# Side-chain swaps in an antibody against a SUKH-3 domain protein

The surface covered by this antibody Fv consists mainly of β-strands and their connecting loops, with a helix at one edge. It belongs to a SUKH-3 domain containing protein from Hymenobacter. All structures and binding verdicts here came from computation, not experiment.

Target: MIAFAEDVEQALQEAGWYQGRSTDISQYQEVIEREGLPWNRAVHGFLSEFGGLLLHFVRHDGSLTSAHFHALRALGSDDAFWVPEKYAPRLPQHQLCVVGQAYNNQLLLFMDETGAMYGGFEDFLYLIAATGAEAIQAICLDLKFKEL

Starting Fv: VH: QVQLPESGPRLVKPSETLSLTCSVSGELIKKGFYLYTWIRQHPGKGLEWIGNIHHKGITKYSPSLKTRLTISIDTSKNQFYLRLNSATAADTAVYYCARIGDIANDWDEDDPDRDVWGQGTTVTVSS VL: DIVMTQSPLSLPVTPGEPASISCRSSQSMKDPFSNTTLDWYLQKPGQSPQLLIYLISNRFSGVPDRFSGSGSGTYFTLKISRVEAEDVGVYYCMQMLNGLLTFGQGTKVEIK

Co-folded model of the target and the binder:
Amino acid sequence: MIAFAEDVEQALQEAGWYQGRSTDISQYQEVIEREGLPWNRAVHGFLSEFGGLLLHFVRHDGSLTSAHFHALRALGSDDAFWVPEKYAPRLPQHQLCVVGQAYNNQLLLFMDETGAMYGGFEDFLYLIAATGAEAIQAICLDLKFKEL
Amino acid sequence: QVQLPESGPRLVKPSETLSLTCSVSGELIKKGFYLYTWIRQHPGKGLEWIGNIHHKGITKYSPSLKTRLTISIDTSKNQFYLRLNSATAADTAVYYCARIGDIANDWDEDDPDRDVWGQGTTVTVSS
Amino acid sequence: DIVMTQSPLSLPVTPGEPASISCRSSQSMKDPFSNTTLDWYLQKPGQSPQLLIYLISNRFSGVPDRFSGSGSGTYFTLKISRVEAEDVGVYYCMQMLNGLLTFGQGTKVEIK
Repeated sequence: MIAFAEDVEQALQEAGWYQGRSTDISQYQEVIEREGLPWNRAVHGFLSEFGGLLLHFVRHDGSLTSAHFHALRALGSDDAFWVPEKYAPRLPQHQLCVVGQAYNNQLLLFMDETGAMYGGFEDFLYLIAATGAEAIQAICLDLKFKEL
Repeated sequence: QVQLPESGPRLVKPSETLSLTCSVSGELIKKGFYLYTWIRQHPGKGLEWIGNIHHKGITKYSPSLKTRLTISIDTSKNQFYLRLNSATAADTAVYYCARIGDIANDWDEDDPDRDVWGQGTTVTVSS
Repeated sequence: DIVMTQSPLSLPVTPGEPASISCRSSQSMKDPFSNTTLDWYLQKPGQSPQLLIYLISNRFSGVPDRFSGSGSGTYFTLKISRVEAEDVGVYYCMQMLNGLLTFGQGTKVEIK
């Protein structure tokens, strides 16, 4: 796992993260599988460490925003079923599962079986990073994502 | 529990600086990601946003007031401030300080203090 | 400059009947990276404003379910399914866009 930038690590710690965090995610898995999204090992590992965290950060323009990894709240969004219906056909990996939301819940966050993190909003689709930890850093540092 | 009383002179002479203080109690300004905000309401009129400040000193100002406006914060006193230079009669209003709900935290339904307003203080600009 | 336009500005109502207030923004909220919200406030006579609805459609804690919000893009609506006497006051929509706040003009709701 990458070393987080100091500001990112502080945001994570303020949200309740610590090195080696492991939370009970069995309810996430049960509900998500019941709703028909493909739970995978990468999602399992990611949500075990970061599940339920709410991160606050400041963007380059000085505005405040957030990202969270409360997967059941993400699943309840209107856009969650765009993942299998609209986004999966545009990607080579098809075991895609929601893990959270960003930017005042506007960007849906989801992860494939390789651990890559994507962002979706209506027709827009982004590759955020190749791993969940790298995605957290890219989001908190307000980096530009690759539009797909 | 969180309270934001406004204080400052209630009468300001034209061309002088309107200065107000918001004292925050029940929380520490430096401990969160909140927008500490000034809003005013002219007699018989609607709400007008003045500006806001984040605890790291980042400010946003209303475009119509920006050239006359300074908002600042003192985390050691747990206060934030409004200065509006070159006051005119058009600045007569009730002034509110507020903690407007953190947009990043707005899905927390169990936070009863998410959106907190002061009681308001009337400032009259008159000779 | 963002302009928020409310309609109507005055809304006399009969208790038990529905009410609807609209708000139009000069700036669209459809951008995944714009940090934006559309909120509704009620200012009862002699009181500070209080939050009713945040992020278009979410009721704030303690707000009765007769209040609902909807909309997208530039057009938003607050509805009261059955108006009660305690609902009198001035209703404001407010848009936050990248840390800048803009209130609508307000809609005065009063009992006929």

Numbering is sequential along each chain. Antibody residues carry VH or VL, and unprefixed residues are the target's. Initially, VH lay over L54, H56 and the stretch from V58 to S66, while VL CDR-L1 reached Y103, F121, E122, Y126 and F145. Each mutant was built from the current lead and compared with it.

## VL K30R and VL G99D

VL K30, in CDR-L1, formed a salt bridge with E122. VL G99, in CDR-L3, grazed S63.

Predicted binding was much stronger, and this mutant became the current lead. The arginine bridged both E122 and D123, while the aspartate packed against S63 and hydrogen-bonded to the L64 backbone. Arginine's broad charged group plausibly suited the acidic pair, though either swap could have supplied the gain.

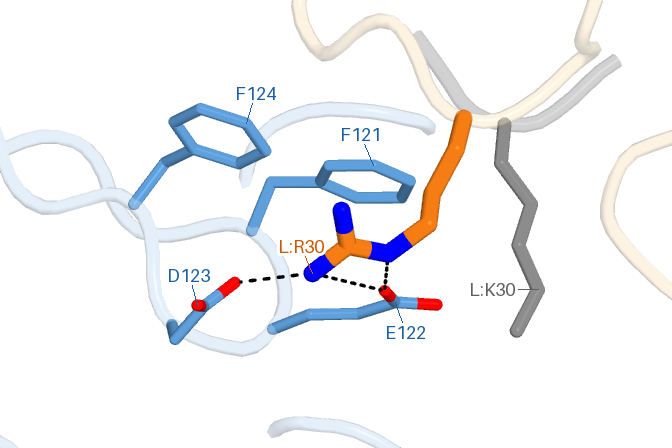
VL K30R beside F121, E122, D123 and F124, with the old side chain gray, the new one orange and target residues blue. Only one of the repeated predictions is pictured each time, with dashes for its possible hydrogen bonds; the text goes by what most predictions agree on, which may be fewer bonds.

## VH F33W and VH H55L

In the current lead, VH F33 of CDR-H1 rested on H56, and VH H55 of CDR-H2 on L64.

The mutant was superior by the score, so both swaps were kept. Tryptophan spanned H56, F57 and L64, whereas leucine only brushed L64. The larger ring's wider coverage was the likelier cause, but it was not tested alone.

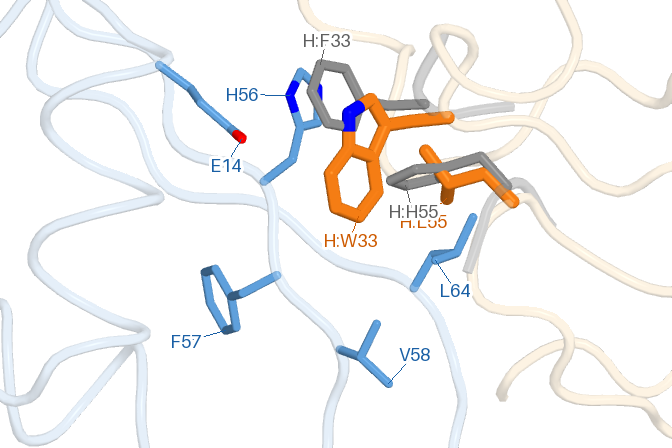
VH F33W and VH H55L with E14, H56, F57, V58 and L64.

## VH D102I, VL P32Y and VL N98L

VH D102, in CDR-H3, had no stable contact. VL P32 sat against F121, F124 and Y126, and VL N98 skimmed R59, D61 and S63.

Predicted binding was about the same, and the swaps were dropped. Isoleucine reached L64 and leucine met D61. Tyrosine added Y103, L107 and F145 but gave up F124. Perhaps proline already served this aromatic patch well enough, or gains and losses cancelled.

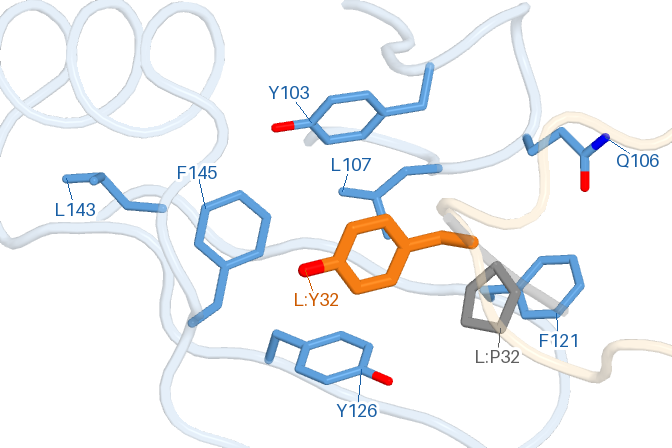
VL P32Y among Y103, L107, F121, Y126 and F145.

## VH L35E and VH H54D

VH L35 lightly touched L64. VH H54 packed on that leucine and hydrogen-bonded to the G62 backbone.

This mutant was far inferior by the score and was discarded. Neither acid held a contact, and VH K60 lost its bond to the D61 backbone. Carboxylates are costly to strip of water, which probably made them poor neighbours for L64.

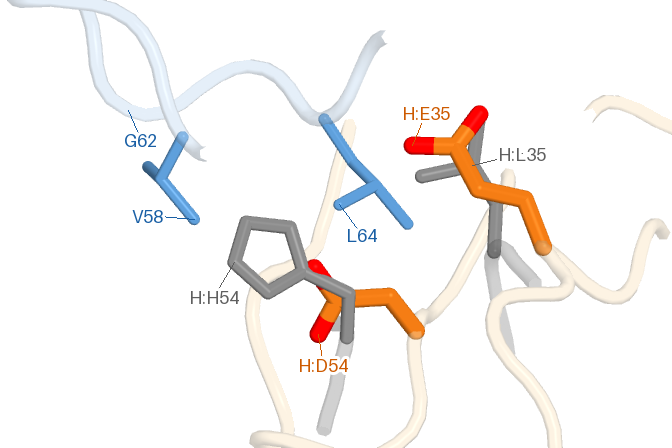
VH H54D and VH L35E near V58, G62 and L64.

## VH I103Y and VL F33W

VH I103 leaned on N104. VL F33 lay against Y103, Y126 and F145, its backbone bonded to R59.

The score was essentially level, and the current lead stayed. Tryptophan preserved those contacts and added a hydrogen bond to Y126, but the tyrosine found no steady partner. The aromatic patch seemed to accept either phenylalanine or tryptophan.

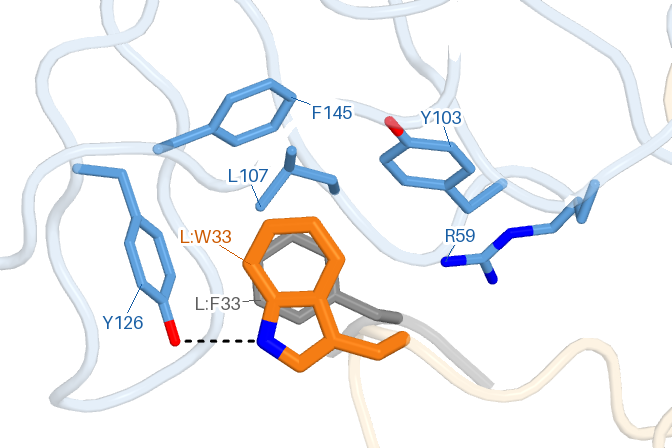
VL F33W with R59, Y103, L107, Y126 and F145.

## VH Y34M, VH K60L and VH W107A

VH Y34 grazed L64, and VH K60 bonded to the D61 backbone. VH W107, in CDR-H3, covered L54, H68, H70 and R73, with a backbone hydrogen bond to R73.

Predicted binding fell sharply, and none of these swaps survived. Methionine made no lasting contact, leucine could not replace the lysine's bond, and alanine scarcely reached L54 and R73. Removing the large indole probably cost most, although the three effects were not separated.

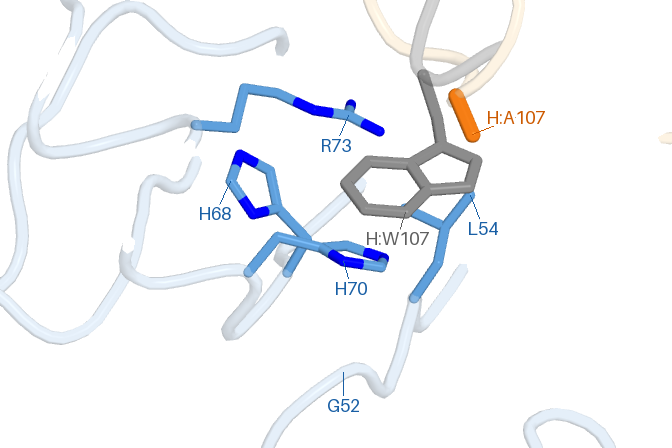
VH W107A facing G52, L54, H68, H70 and R73.

## VH W33R and VH A104I

VH W33 spanned H56, F57 and L64, while VH A104 made glancing contact with H56 and N104.

The mutant proved far inferior by the score and was set aside. Both new side chains packed only on H56. A flexible, charged arginine was likely a poor substitute for a ring on this largely nonpolar surface, and isoleucine may have added crowding.

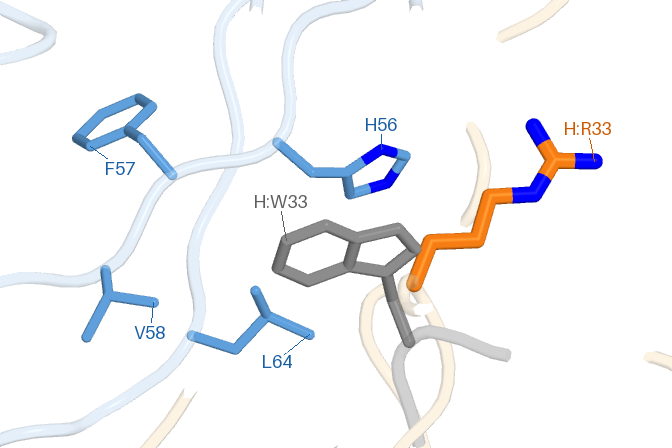
VH W33R beside H56, F57, V58 and L64.

## VH L55R, VH A104G and VL D31E

All three original residues made only light contact: VH L55 with L64, VH A104 with H56 and N104, and VL D31 with Q106 and F121.

Predicted binding hardly moved, so the current lead was retained. Arginine gained a salt bridge to E14, while glycine and glutamate remained marginal. An exposed salt bridge competes with water, which might explain the lack of net benefit. The contact between VH W33 and F57 also vanished, suggesting that it was not essential.

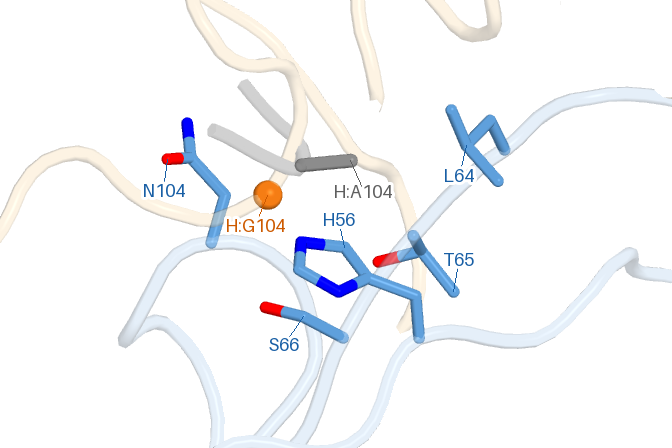
VH A104G with H56, L64, T65, S66 and N104.

## VH H54S and VH N105Y

VH H54 engaged the G62 backbone and L64, whereas VH N105 had no consistent partner.

Weaker predicted binding ruled this pair out. Serine still touched L64 but lost the G62 bond, and tyrosine reached L54. Both replacements tried for VH H54 had thus lost that bond in inferior mutants, hinting that the histidine's reach mattered.

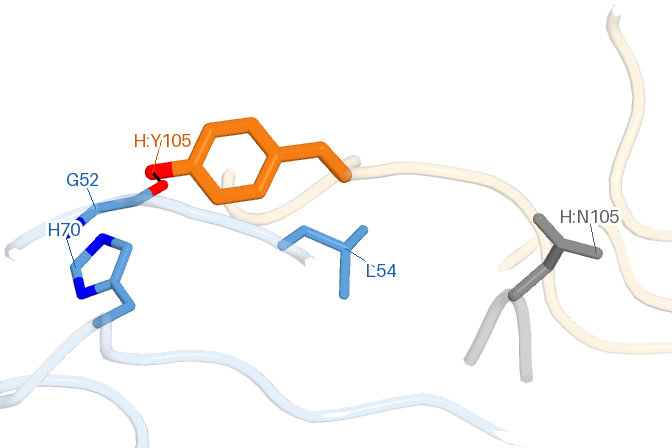
VH N105Y near G52, L54 and H70, with the old binder laid onto the new pose.

## VH K60P and VH D106S

VH K60 donated a hydrogen bond to the D61 backbone, and VH D106 brushed R73.

By the score this mutant was much inferior, and it was dropped. Neither replacement held a contact, and VL D99 lost its bond to L64. Proline has no hydrogen to donate and may also have distorted CDR-H2, loosening the grip on this stretch of backbone.

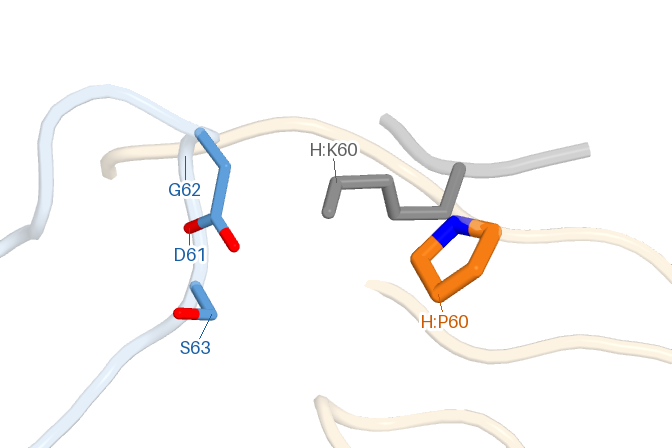
VH K60P beside D61, G62 and S63.

## VL R30I and VL D99N

VL R30 paired with E122 and D123. VL D99 packed on S63 and bonded to the L64 backbone.

Predicted binding weakened, leaving the current lead in place. Asparagine reproduced the aspartate's contacts, but isoleucine gave up both salt bridges and only skimmed F121 and F124. The lost positive charge was therefore the more likely cause.

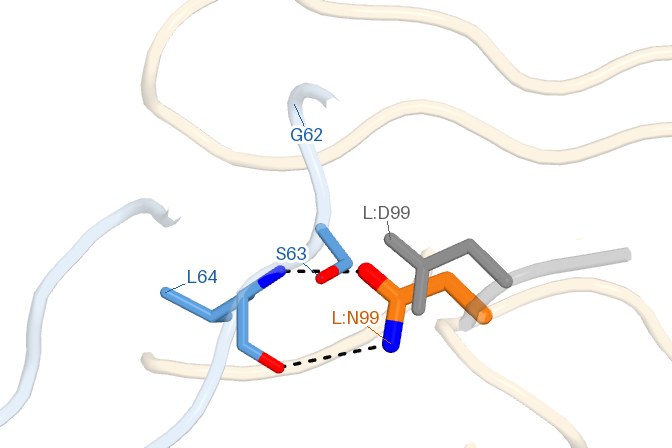
VL D99N with G62, S63 and L64.

## VH K56Y and VL T36I

VH K56, in CDR-H2, lay against V58, and VL T36 grazed Q106.

The result was inferior by the score and was not kept. Tyrosine still packed on V58, and isoleucine lightly touched N104 and Q106. VH W33 slipped off F57, but that had also happened without penalty, so the contacts offered no clear explanation.

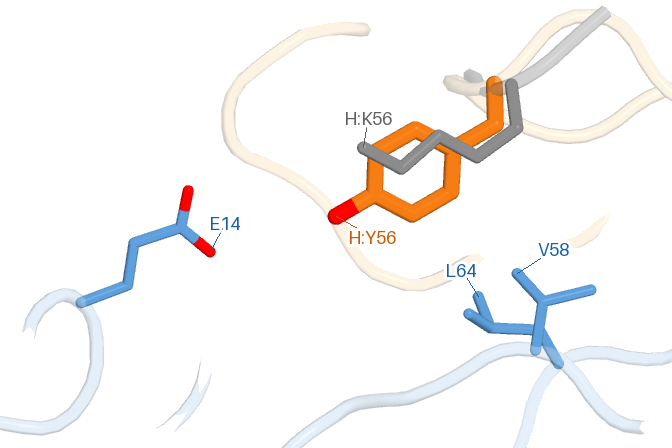
VH K56Y near E14, V58 and L64.

## VH K56D and VH A104S

These swaps replaced the lysine resting on V58 and the alanine that brushed H56 and N104.

Predicted binding was far weaker, and both were discarded. Serine hydrogen-bonded to S66 and, through its backbone, to N104, while aspartate nearly lost V58. Both VH K56 replacements removed a positive charge, and aspartate reversed it, possibly repelling nearby E14. Burying the serine hydroxyl could also have carried a cost.

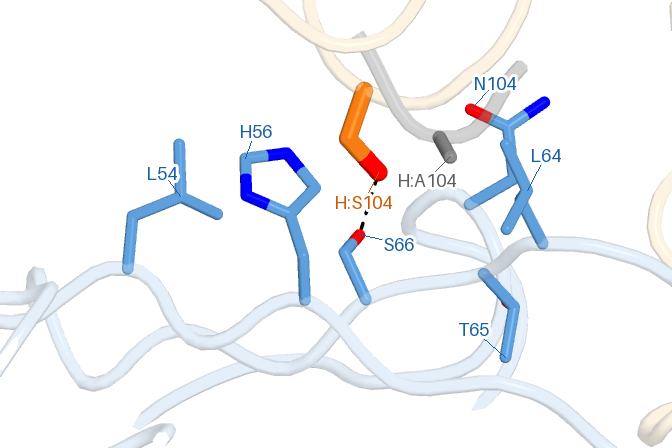
VH A104S among L54, H56, L64, T65, S66 and N104.

## VH D102V, VH D108Y and VL T37F

VH D102 and VH D108, in CDR-H3, and VL T37, in CDR-L1, all lacked steady target contacts.

This mutant was superior by the score and became the current lead. Valine packed on L64 and made a backbone bond to N104, and VH I103 settled onto H56, T65 and S66, although VL N35 left T65. Neither new aromatic residue engaged the target, but they may have helped reshape the loops. Isoleucine at VH 102 had also reached L64 without a net gain, so that contact alone was an uncertain explanation.

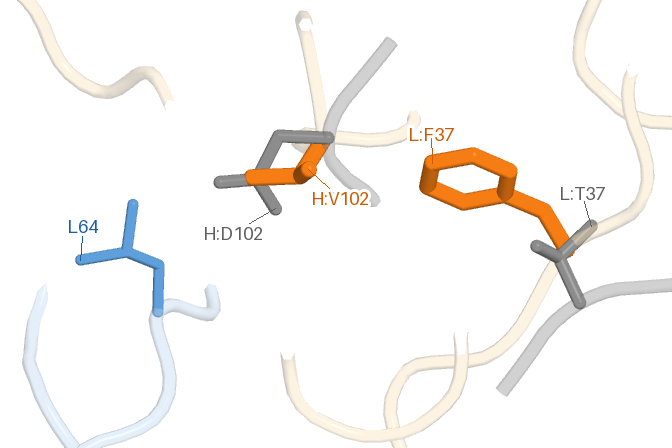
VH D102V and VL T37F, shown with L64.

## What the predictions favor

The best design carried VH F33W, H55L, D102V and D108Y together with VL K30R, T37F and G99D. Its interface was modelled with confidence, and its predicted binding was much stronger than the starting design's.

Final Fv: VH: QVQLPESGPRLVKPSETLSLTCSVSGELIKKGWYLYTWIRQHPGKGLEWIGNIHLKGITKYSPSLKTRLTISIDTSKNQFYLRLNSATAADTAVYYCARIGVIANDWYEDDPDRDVWGQGTTVTVSS VL: DIVMTQSPLSLPVTPGEPASISCRSSQSMRDPFSNTFLDWYLQKPGQSPQLLIYLISNRFSGVPDRFSGSGSGTYFTLKISRVEAEDVGVYYCMQMLNDLLTFGQGTKVEIK

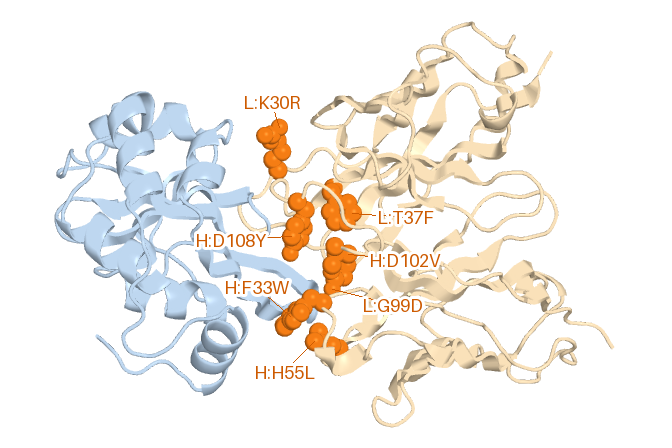
The whole final complex, with the target pale blue, the binder pale orange and side chains that differ from the start as orange spheres.

The predictions favored uncharged packing around H56 and L64, supplied by VH W33, V102 and I103, and a large ring at VH 107 over L54, H70 and R73. The target's aromatic patch accommodated VL P32 and either phenylalanine or tryptophan at VL 33. Around these sat polar anchors: VL R30 for E122, VH H54 and K60 for the G62 and D61 backbones, and aspartate, or perhaps asparagine, at VL 99 for the L64 backbone.

The predictions disfavored charged replacements against L64, shrinking VH W107, and giving up VH H54, the lysines at VH 56 and 60, or the positive charge at VL 30. At VH 104, only mutants with alanine or glycine fared well. Because swaps always came in groups, each of these preferences remains an inference.